Side-chain replacements in a minibinder against a histidine kinase

The target is a histidine kinase, or possibly one domain of it: MKSLLSDEVVAVRGVLTDTHPVDFHVLGVAGAIDRLAHPLRERGTVVHLETPHHGMEVDRQSATLLYRAAQELLSNIYKFAQASAVTVRLGCVAHGISHGIQLKVTDDGGGFDIPDATAGRHTGMGLRLMRLAVGSAGGEMTIHSAAAGTCVTITLPLD

The starting binder has 78 residues: SREEIERRYDEVNREAYRLIFEFSRKFGVAFTMKDGNPANVEFEFPSDDLSEEQKEYLEEIESYKKELRELEELLASA

The predicted pose of the binder on its target:
Amino acid sequence: MKSLLSDEVVAVRGVLTDTHPVDFHVLGVAGAIDRLAHPLRERGTVVHLETPHHGMEVDRQSATLLYRAAQELLSNIYKFAQASAVTVRLGCVAHGISHGIQLKVTDDGGGFDIPDATAGRHTGMGLRLMRLAVGSAGGEMTIHSAAAGTCVTITLPLD
Amino acid sequence: SREEIERRYDEVNREAYRLIFEFSRKFGVAFTMKDGNPANVEFEFPSDDLSEEQKEYLEEIESYKKELRELEELLASA
């Protein structure tokens, strides 16, 4: 069931080949994540997407993990945060002596609320499963929350 | 059984997330959760003077953190 993400990543990659034939992977992931923001925008939430290092390449497994993480985080914001603004940043950061790719999702809402167990089953990744997947990939995850909102940061190693 | 332990872990994990976010919202207390794990939550208190209600929340949160650690140990040993 991951073919849709792979297709979106490949399609966006093709659009930006004028100067670098393979520098789509970050833009491909960013484009796919931007489409995930549609329900939030339809109900009036301002969603900013920032891709400061769009010349980066990322392997398919990391791209899939970041997409699924963004999907879960944006779904939580939609369901629970009542945010007026969301910023999604996908870019390069320092990671040890090398580099990592970082997904940072910041909202100005009231945080995440986990549905009542009697409300049915979860269809998304869930925060617990997300953190296990990030750890298995050798990455790091942090949740920071304050009165101004919640920020979730996921960093995956590039090398 | 392992399935029962996993079901309880999911349940406690959900309640811990809920209570941590609720505490933060109600009292305006910031937190950081290393690895995204409720068992690793650290609150940023502006003073040492905690209300009785705040203390009750923190006791319950600590109870969930303790249970999460115990369940994680059980799952790791199975």
């Amino acid at each position: 069931m991951k073919s849709l993400l792979s297709d979106e990543v490949v399609a966006v990659r093709g659009v930006l080949t004028d100067t670098h034939p393979v520098d789509f992977h970050v833009l491909g992931v960013a484009g796919a994540i931007d489409r995930l923001a549609h329900p939030l925008r339809e109900r009036g939430t301002v969603v900013h997407l920032e891709t400061p290092h769009h010349g980066m390449e990322v392997d398919r497994q990391s791209a899939t993990l970041l997409y699924r993480a963004a999907q879960e985080l944006l779904s939580n914001i939609y369901k629970f945060a009542q945010a007026s603004a969301v910023t999604v940043r996908l870019g390069c950061v320092a990671h040890g002596i090398s580099h990592g790719i970082q997904l940072k999702v910041t909202d100005d809402g009231g945080g995440f609320d986990i549905p009542d167990a009697t409300a049915g089953r979860h269809t998304g990744m869930g925060l617990r499963l997300m953190r296990l997947a990030v750890g298995s990939a050798g990455g790091e995850m942090t949740i920071h929350s304050a009165a101004a909102g919640t920020c979730v940061t996921i960093t995956l190693p590039l090398d | 059984s392992r399935e029962e332990i996993e079901r309880r872990y999911d349940e406690v994990n959900r309640e811990a997330y809920r209570l941590i976010f609720e505490f933060s919202r109600k009292f305006g207390v910031a937190f950081t959760m290393k690895d995204g794990n409720p068992a690793n939550v650290e609150f940023e208190f502006p003073s040492d003077d905690l209300s009785e209600e705040q203390k009750e929340y923190l006791e319950e949160i600590e109870s969930y953190k303790k249970e999460l650690r115990e369940l994680e140990e059980l799952l790791a040993s199975a």

All structures here are modelled, and every verdict on binding is a prediction drawn from them rather than a measurement.

The starting design is our template for the first round, Phe21Asn. Phe21 sits on the binder's first helix and rests against the target's Gly111, Phe112 and Thr150. The variant ranks lower. Asparagine stays against Phe112 and hydrogen bonds to its backbone, but loses the other neighbours, which suggests that a polar bond does not repay the loss of the ring's surface.

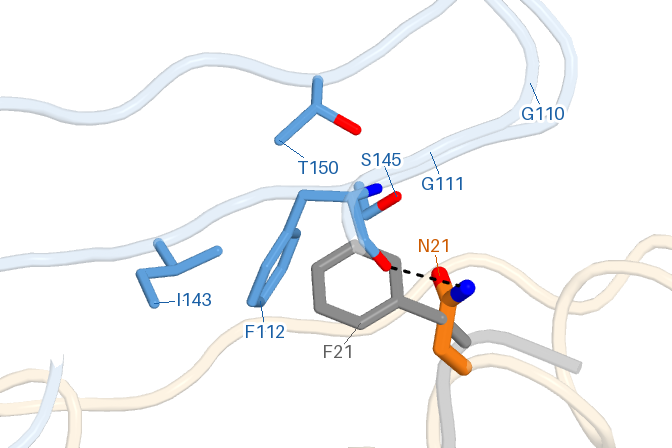
Phe21Asn, with the old side chain in gray, the new one in orange, and target residues including Gly111, Phe112 and Thr150 in blue. The close-ups each come from a single predicted structure, whose polar contacts are dashed; a bond that most other predictions lack is treated as absent in the text.

Next, Phe21Gln is paired with Asp35Tyr, in a binder loop where the aspartate makes a main-chain hydrogen bond with the target's Met141. Together they are predicted to impair binding. Gln21 behaves much as asparagine did, Tyr35 keeps the main-chain bond, and the binder's Tyr17 now meets target Phe112. Reduced packing at position 21 is a plausible cause, though the tyrosine at 35 may contribute.

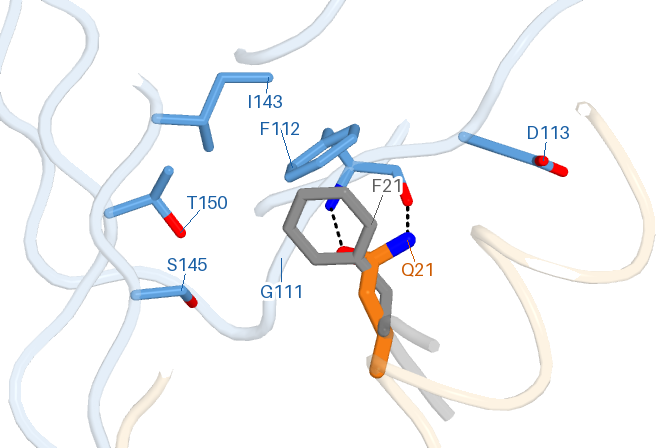
Phe21Gln among target residues Gly111, Phe112, Ile143 and Thr150.

Arg18Glu and Phe21Tyr both alter the first helix, where Arg18 only grazes the target's Asp113 and Phe21 covers the patch around target Phe112. This design ranks below the template. Glu18 finds no lasting partner, and Tyr21 merely brushes the target's Phe112, Ile143 and Ser145. The added hydroxyl may keep the ring from seating well, but its effect cannot be separated from the charge reversal.

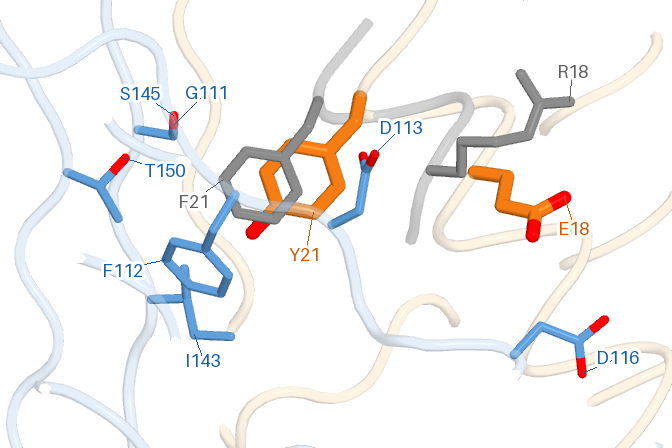
Phe21Tyr and Arg18Glu, with target residues Phe112, Asp113, Ile143 and Ser145.

Phe21Trp, on its own, changes the same ring that lies against target Gly111, Phe112 and Thr150. It is predicted to improve binding and becomes part of the template. The indole keeps Gly111 and Phe112, gives up Thr150, and reaches the target's Asp113, Leu127, Ile143 and Ser145, with a hydrogen bond to the serine. The likely advantage is that one broad, rigid side chain now bridges a loop, a helix and a strand of the target.

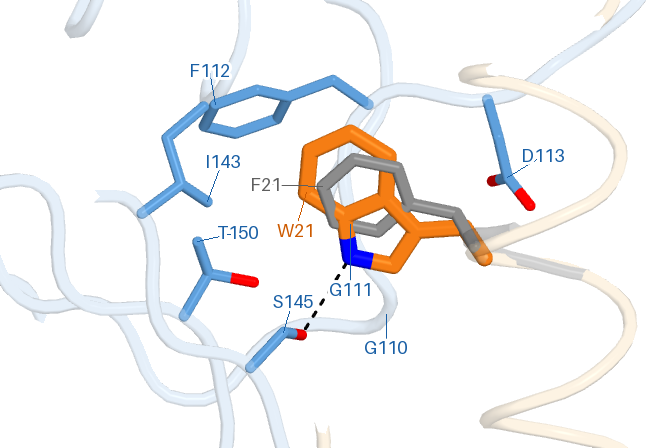
Phe21Trp beside target residues Gly111, Phe112, Asp113, Ile143 and Ser145.

The following round combines Arg18Lys with Trp21Ser. In the new template, Arg18 leans on the target's Asp113, at the edge of the patch that Trp21 spans. The pair ranks far lower. Lys18 has no stable contact, Ser21 holds only target Phe112, including a hydrogen bond to its backbone, and the binder's Arg25 loses its bond to target Gly110. Binder Tyr17 and Phe31 pick up some packing, but probably too little to make up for the indole.

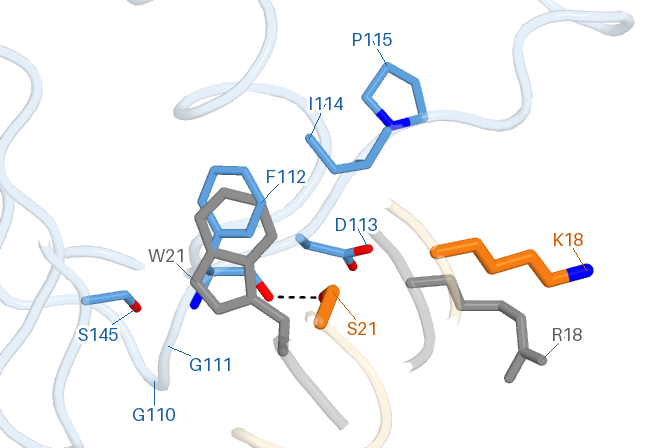
Trp21Ser and Arg18Lys, shown with the target's Gly110 to Pro115 and Ser145.

Asp35Phe changes only the loop residue whose backbone pairs with the target's Met141. The prediction is that it greatly impairs binding. The backbone bond survives and the ring gains no contact, while the binder's Trp21 loses its packing with target Asp113 and its hydrogen bond to Ser145. Perhaps an aromatic residue here shifts how the binder sits, which would also fit the earlier design carrying Tyr35.

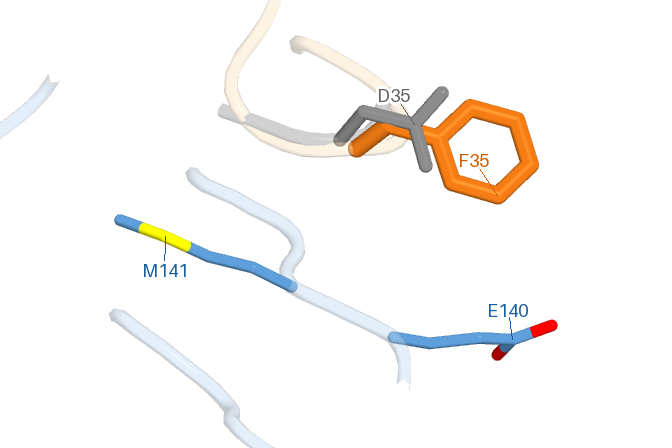
Asp35Phe next to the target's Glu140 and Met141.

Pro38Ile, in a binder loop, comes with Leu75Ile on the second helix. The old residues make only glancing contact, with the target's Arg131 and Arg128 respectively. The result ranks far below the template. Neither isoleucine engages the target steadily, and binder Trp21 gains target Thr150 but loses Asp113, Ile143 and its bond to Ser145. Proline restrains a loop and leucine suits a helix better than isoleucine does, so either original may be supporting the binder's shape.

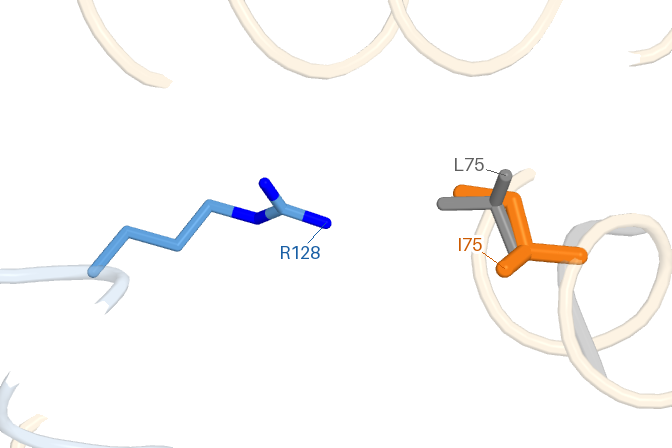
Leu75Ile and the target's Arg128.

Ser24Gly and Ala30Leu are tried together. Ser24, on the first helix, just reaches the target's Ser145, and Ala30 sits in a loop against target Ala146. Binding is predicted to be strongly impaired. Leu30 still meets Ala146, but Gly24 has no steady contact. Despite small gains nearby, the binder loses the hydrogen bond from Trp21 to Ser145 and the salt bridge from Asp10 to target Arg128. Glycine may loosen the helix, or leucine may crowd the loop.

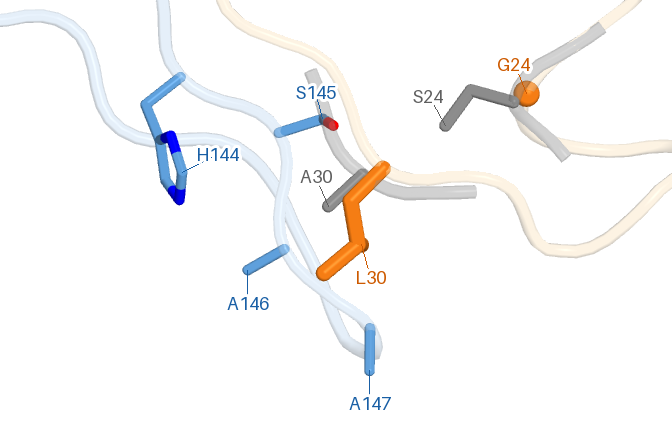
Ala30Leu and Ser24Gly along target residues His144 to Ala147.

Arg25Gln replaces a first-helix arginine that lies against the target's Gly110, hydrogen bonds to its backbone and forms a salt bridge with Asp113. The glutamine version ranks lower. It keeps the backbone bond and touches Asp113, but cannot pair with its charge, and the bond between binder Trp21 and target Ser145 disappears too. A positive charge seems useful beside this acidic loop.

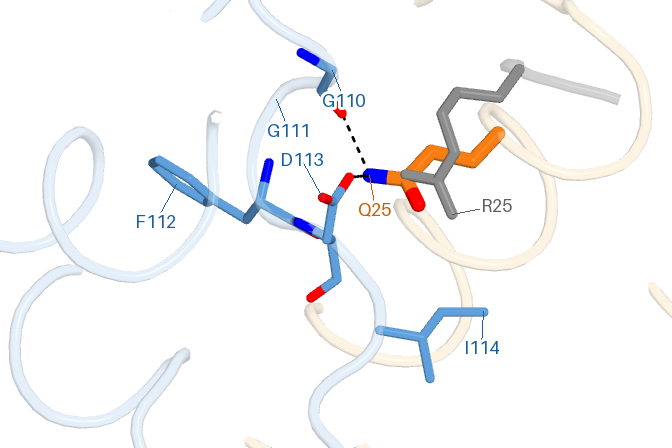
Arg25Gln with the target loop from Gly110 to Ile114.

On the binder's first strand, Met33Gln alters a residue that pairs with the backbone of the target's Ile143 and also nestles against it. This replacement is predicted to impair binding. Both interactions persist, and binder Arg14 even gains contact with target Ile114, so the contacts do not explain the result. A polar amide may simply be a poorer neighbour for isoleucine than methionine is.

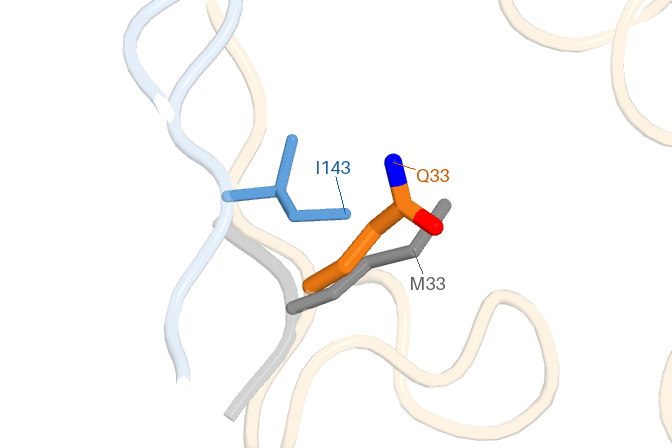
Met33Gln beside the target's Ile143.

Phe31Tyr adds a hydroxyl on the same strand, where Phe31 rests on the target's Ser145 and shares a main-chain hydrogen bond with it. The design ranks much lower. Tyr31 retains these contacts and adds a backbone hydrogen bond to target His144, but binder Trp21 comes away from both Ile143 and Ser145. The hydroxyl appears to be accommodated at the tryptophan's expense.

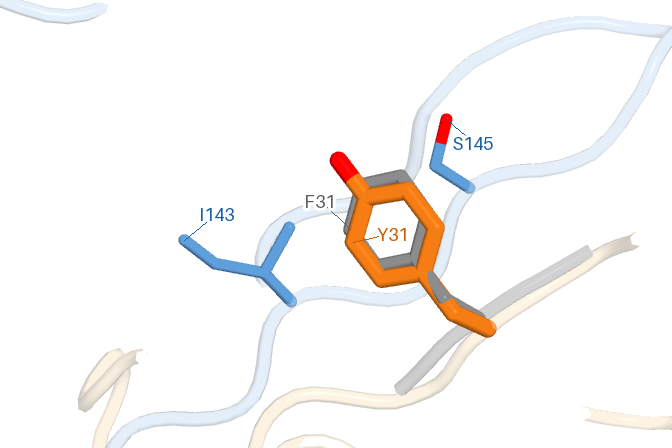
Phe31Tyr with target residues Ile143 and Ser145.

The next round joins Glu22Asp and Asn37Asp. Glu22, on the first helix, skims the target's Asp113, while Asn37 lies in a loop against target Arg131. The ranking is essentially unchanged, and the template stays. Asp37 gains a salt bridge with Arg131, but Asp22 sits close to the like charge of Asp113, as binder Glu15 now does to target Asp116. Attraction and repulsion may be cancelling.

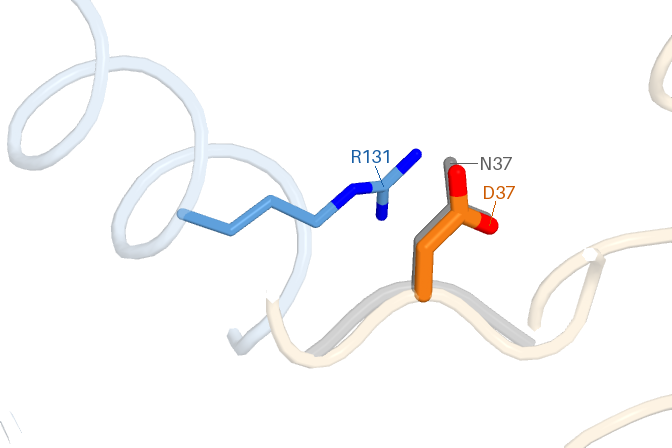
Asn37Asp beside the target's Arg131.

Tyr9Asp and Asp10Glu are neighbours early in the first helix. Tyr9 lies along the target's Arg128 and hydrogen bonds to Arg131, while Asp10 forms a salt bridge with Arg128. The pair ranks higher, and both replacements join Trp21 in the template. Asp9 now touches Arg128 and takes over the salt bridge, Glu10 settles against the same arginine, and the tyrosine's bond to Arg131 is gone. Two acidic residues probably complement this basic helix better, although neither replacement can be credited alone.

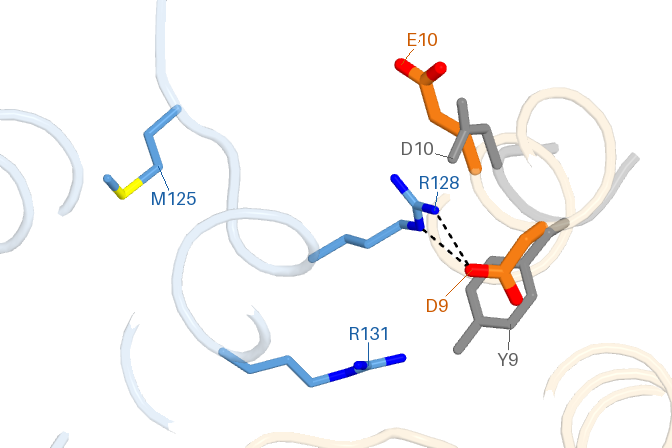
Tyr9Asp and Asp10Glu with the target's Met125, Arg128 and Arg131.

Trp21Gln and Pro38Asp then replace the indole that spans the target from Phe112 to Ser145 and the proline that lightly touches target Arg131. They are predicted to impair binding severely. Gln21 is left with Phe112 alone, touching it and bonding to its backbone, and Asp38 makes no lasting contact, though the backbone of binder Gly36 gains a bond to Arg131. The missing indole is a likely cause, and losing the proline may add to it.

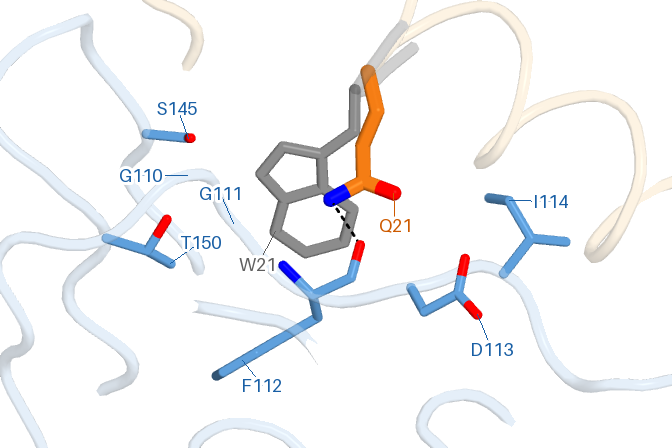
Trp21Gln among target residues Gly111, Phe112, Asp113 and Ser145.

Glu10Ile puts a hydrophobic side chain where the glutamate rests against the target's Arg128. It ranks about level with the template and is not kept. Isoleucine makes the same contact, while binder Arg14 gains target Ile114 and Trp21 loses target Asp113. With Asp9 supplying the salt bridge, position 10 apparently does not need a charge.

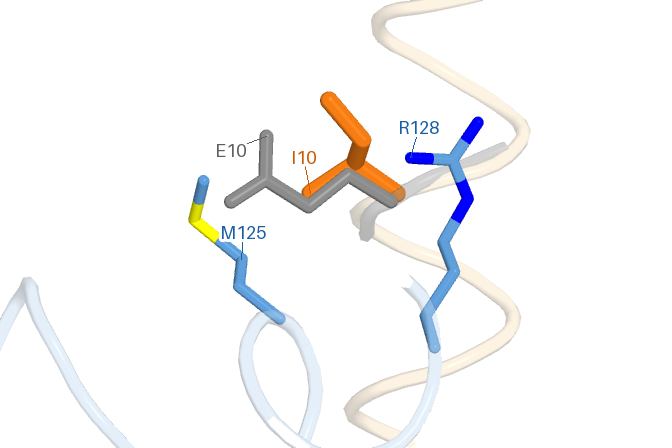
Glu10Ile near the target's Met125 and Arg128.

A turn further along the helix, Asn13Thr changes a residue that touches the target's Arg128 and, in this template, hydrogen bonds to Arg131. Predicted binding hardly moves, so Asn13 stays. Threonine keeps the contact with Arg128 without the hydrogen bond, suggesting that this bond adds little.

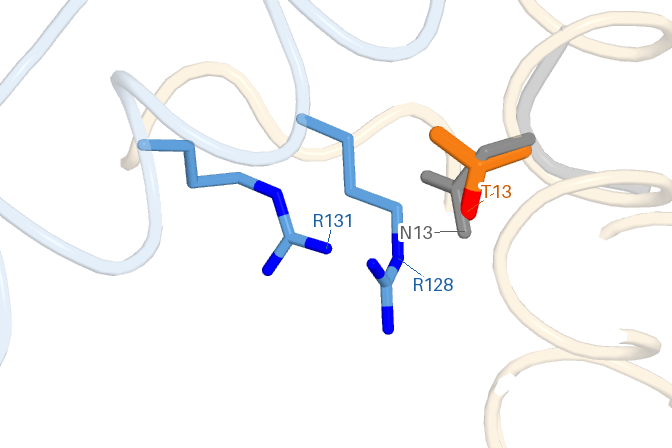
Asn13Thr with target residues Arg128 and Arg131.

Glu10Gln is combined with Trp21Arg, altering both the glutamate against target Arg128 and the indole lying across target Phe112, Leu127 and Ile143. The combination ranks lower. Gln10 still meets Arg128, whereas Arg21 touches only Phe112. Since position 10 tolerates isoleucine, the arginine is the likelier cause, being long but lacking the indole's broad nonpolar face.

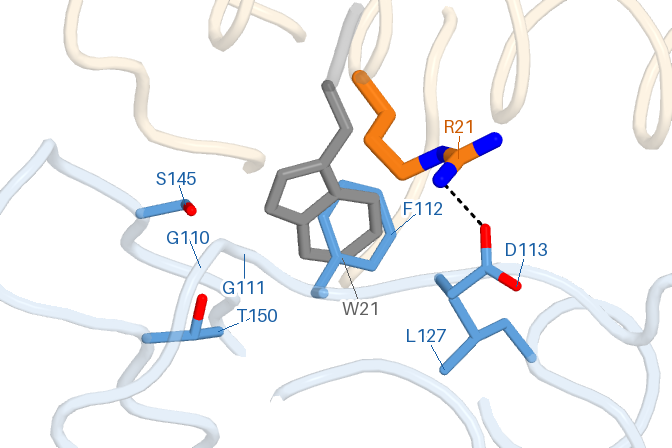
Trp21Arg among the target's Gly111, Phe112, Asp113, Leu127 and Ser145.

The best design overall carries Tyr9Asp, Asp10Glu and Phe21Trp. It ranks far higher than the start, and its interface is predicted with confidence.

Its sequence is: SREEIERRDEEVNREAYRLIWEFSRKFGVAFTMKDGNPANVEFEFPSDDLSEEQKEYLEEIESYKKELRELEELLASA

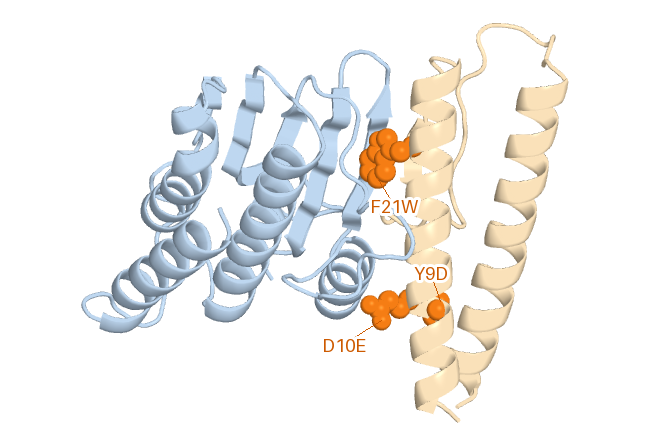
The final complex, with the target in pale blue, the binder in pale orange, and the side chains from Tyr9Asp, Asp10Glu and Phe21Trp as orange spheres.

Against this target, the predictions most clearly favor tryptophan at binder position 21, spanning the target's Phe112, Leu127 and Ile143 and hydrogen bonding to Ser145. Designs with asparagine, glutamine, serine, tyrosine or arginine there all rank below their templates, and several costly replacements elsewhere coincide with a disturbed tryptophan. They also favor complementary charge: arginine at binder position 25 for the target's Asp113, and aspartate at 9 for the target's Arg128, supported by a side chain at 10 that can be either glutamate or isoleucine. Position 13 accepts asparagine or threonine.

Binder residues 30 to 36 run along the target from Ala146 to Met141, held largely by backbone hydrogen bonds, and here the predictions favor keeping Phe31, Met33 and Asp35. That means avoiding a hydroxyl on the ring at 31, a polar amide at 33 and an aromatic residue at 35. On the weaker evidence of paired replacements, they also favor leaving the binder's Ser24, Ala30, Pro38 and Leu75 alone, and keeping acidic side chains from crowding the target's Asp113 and Asp116.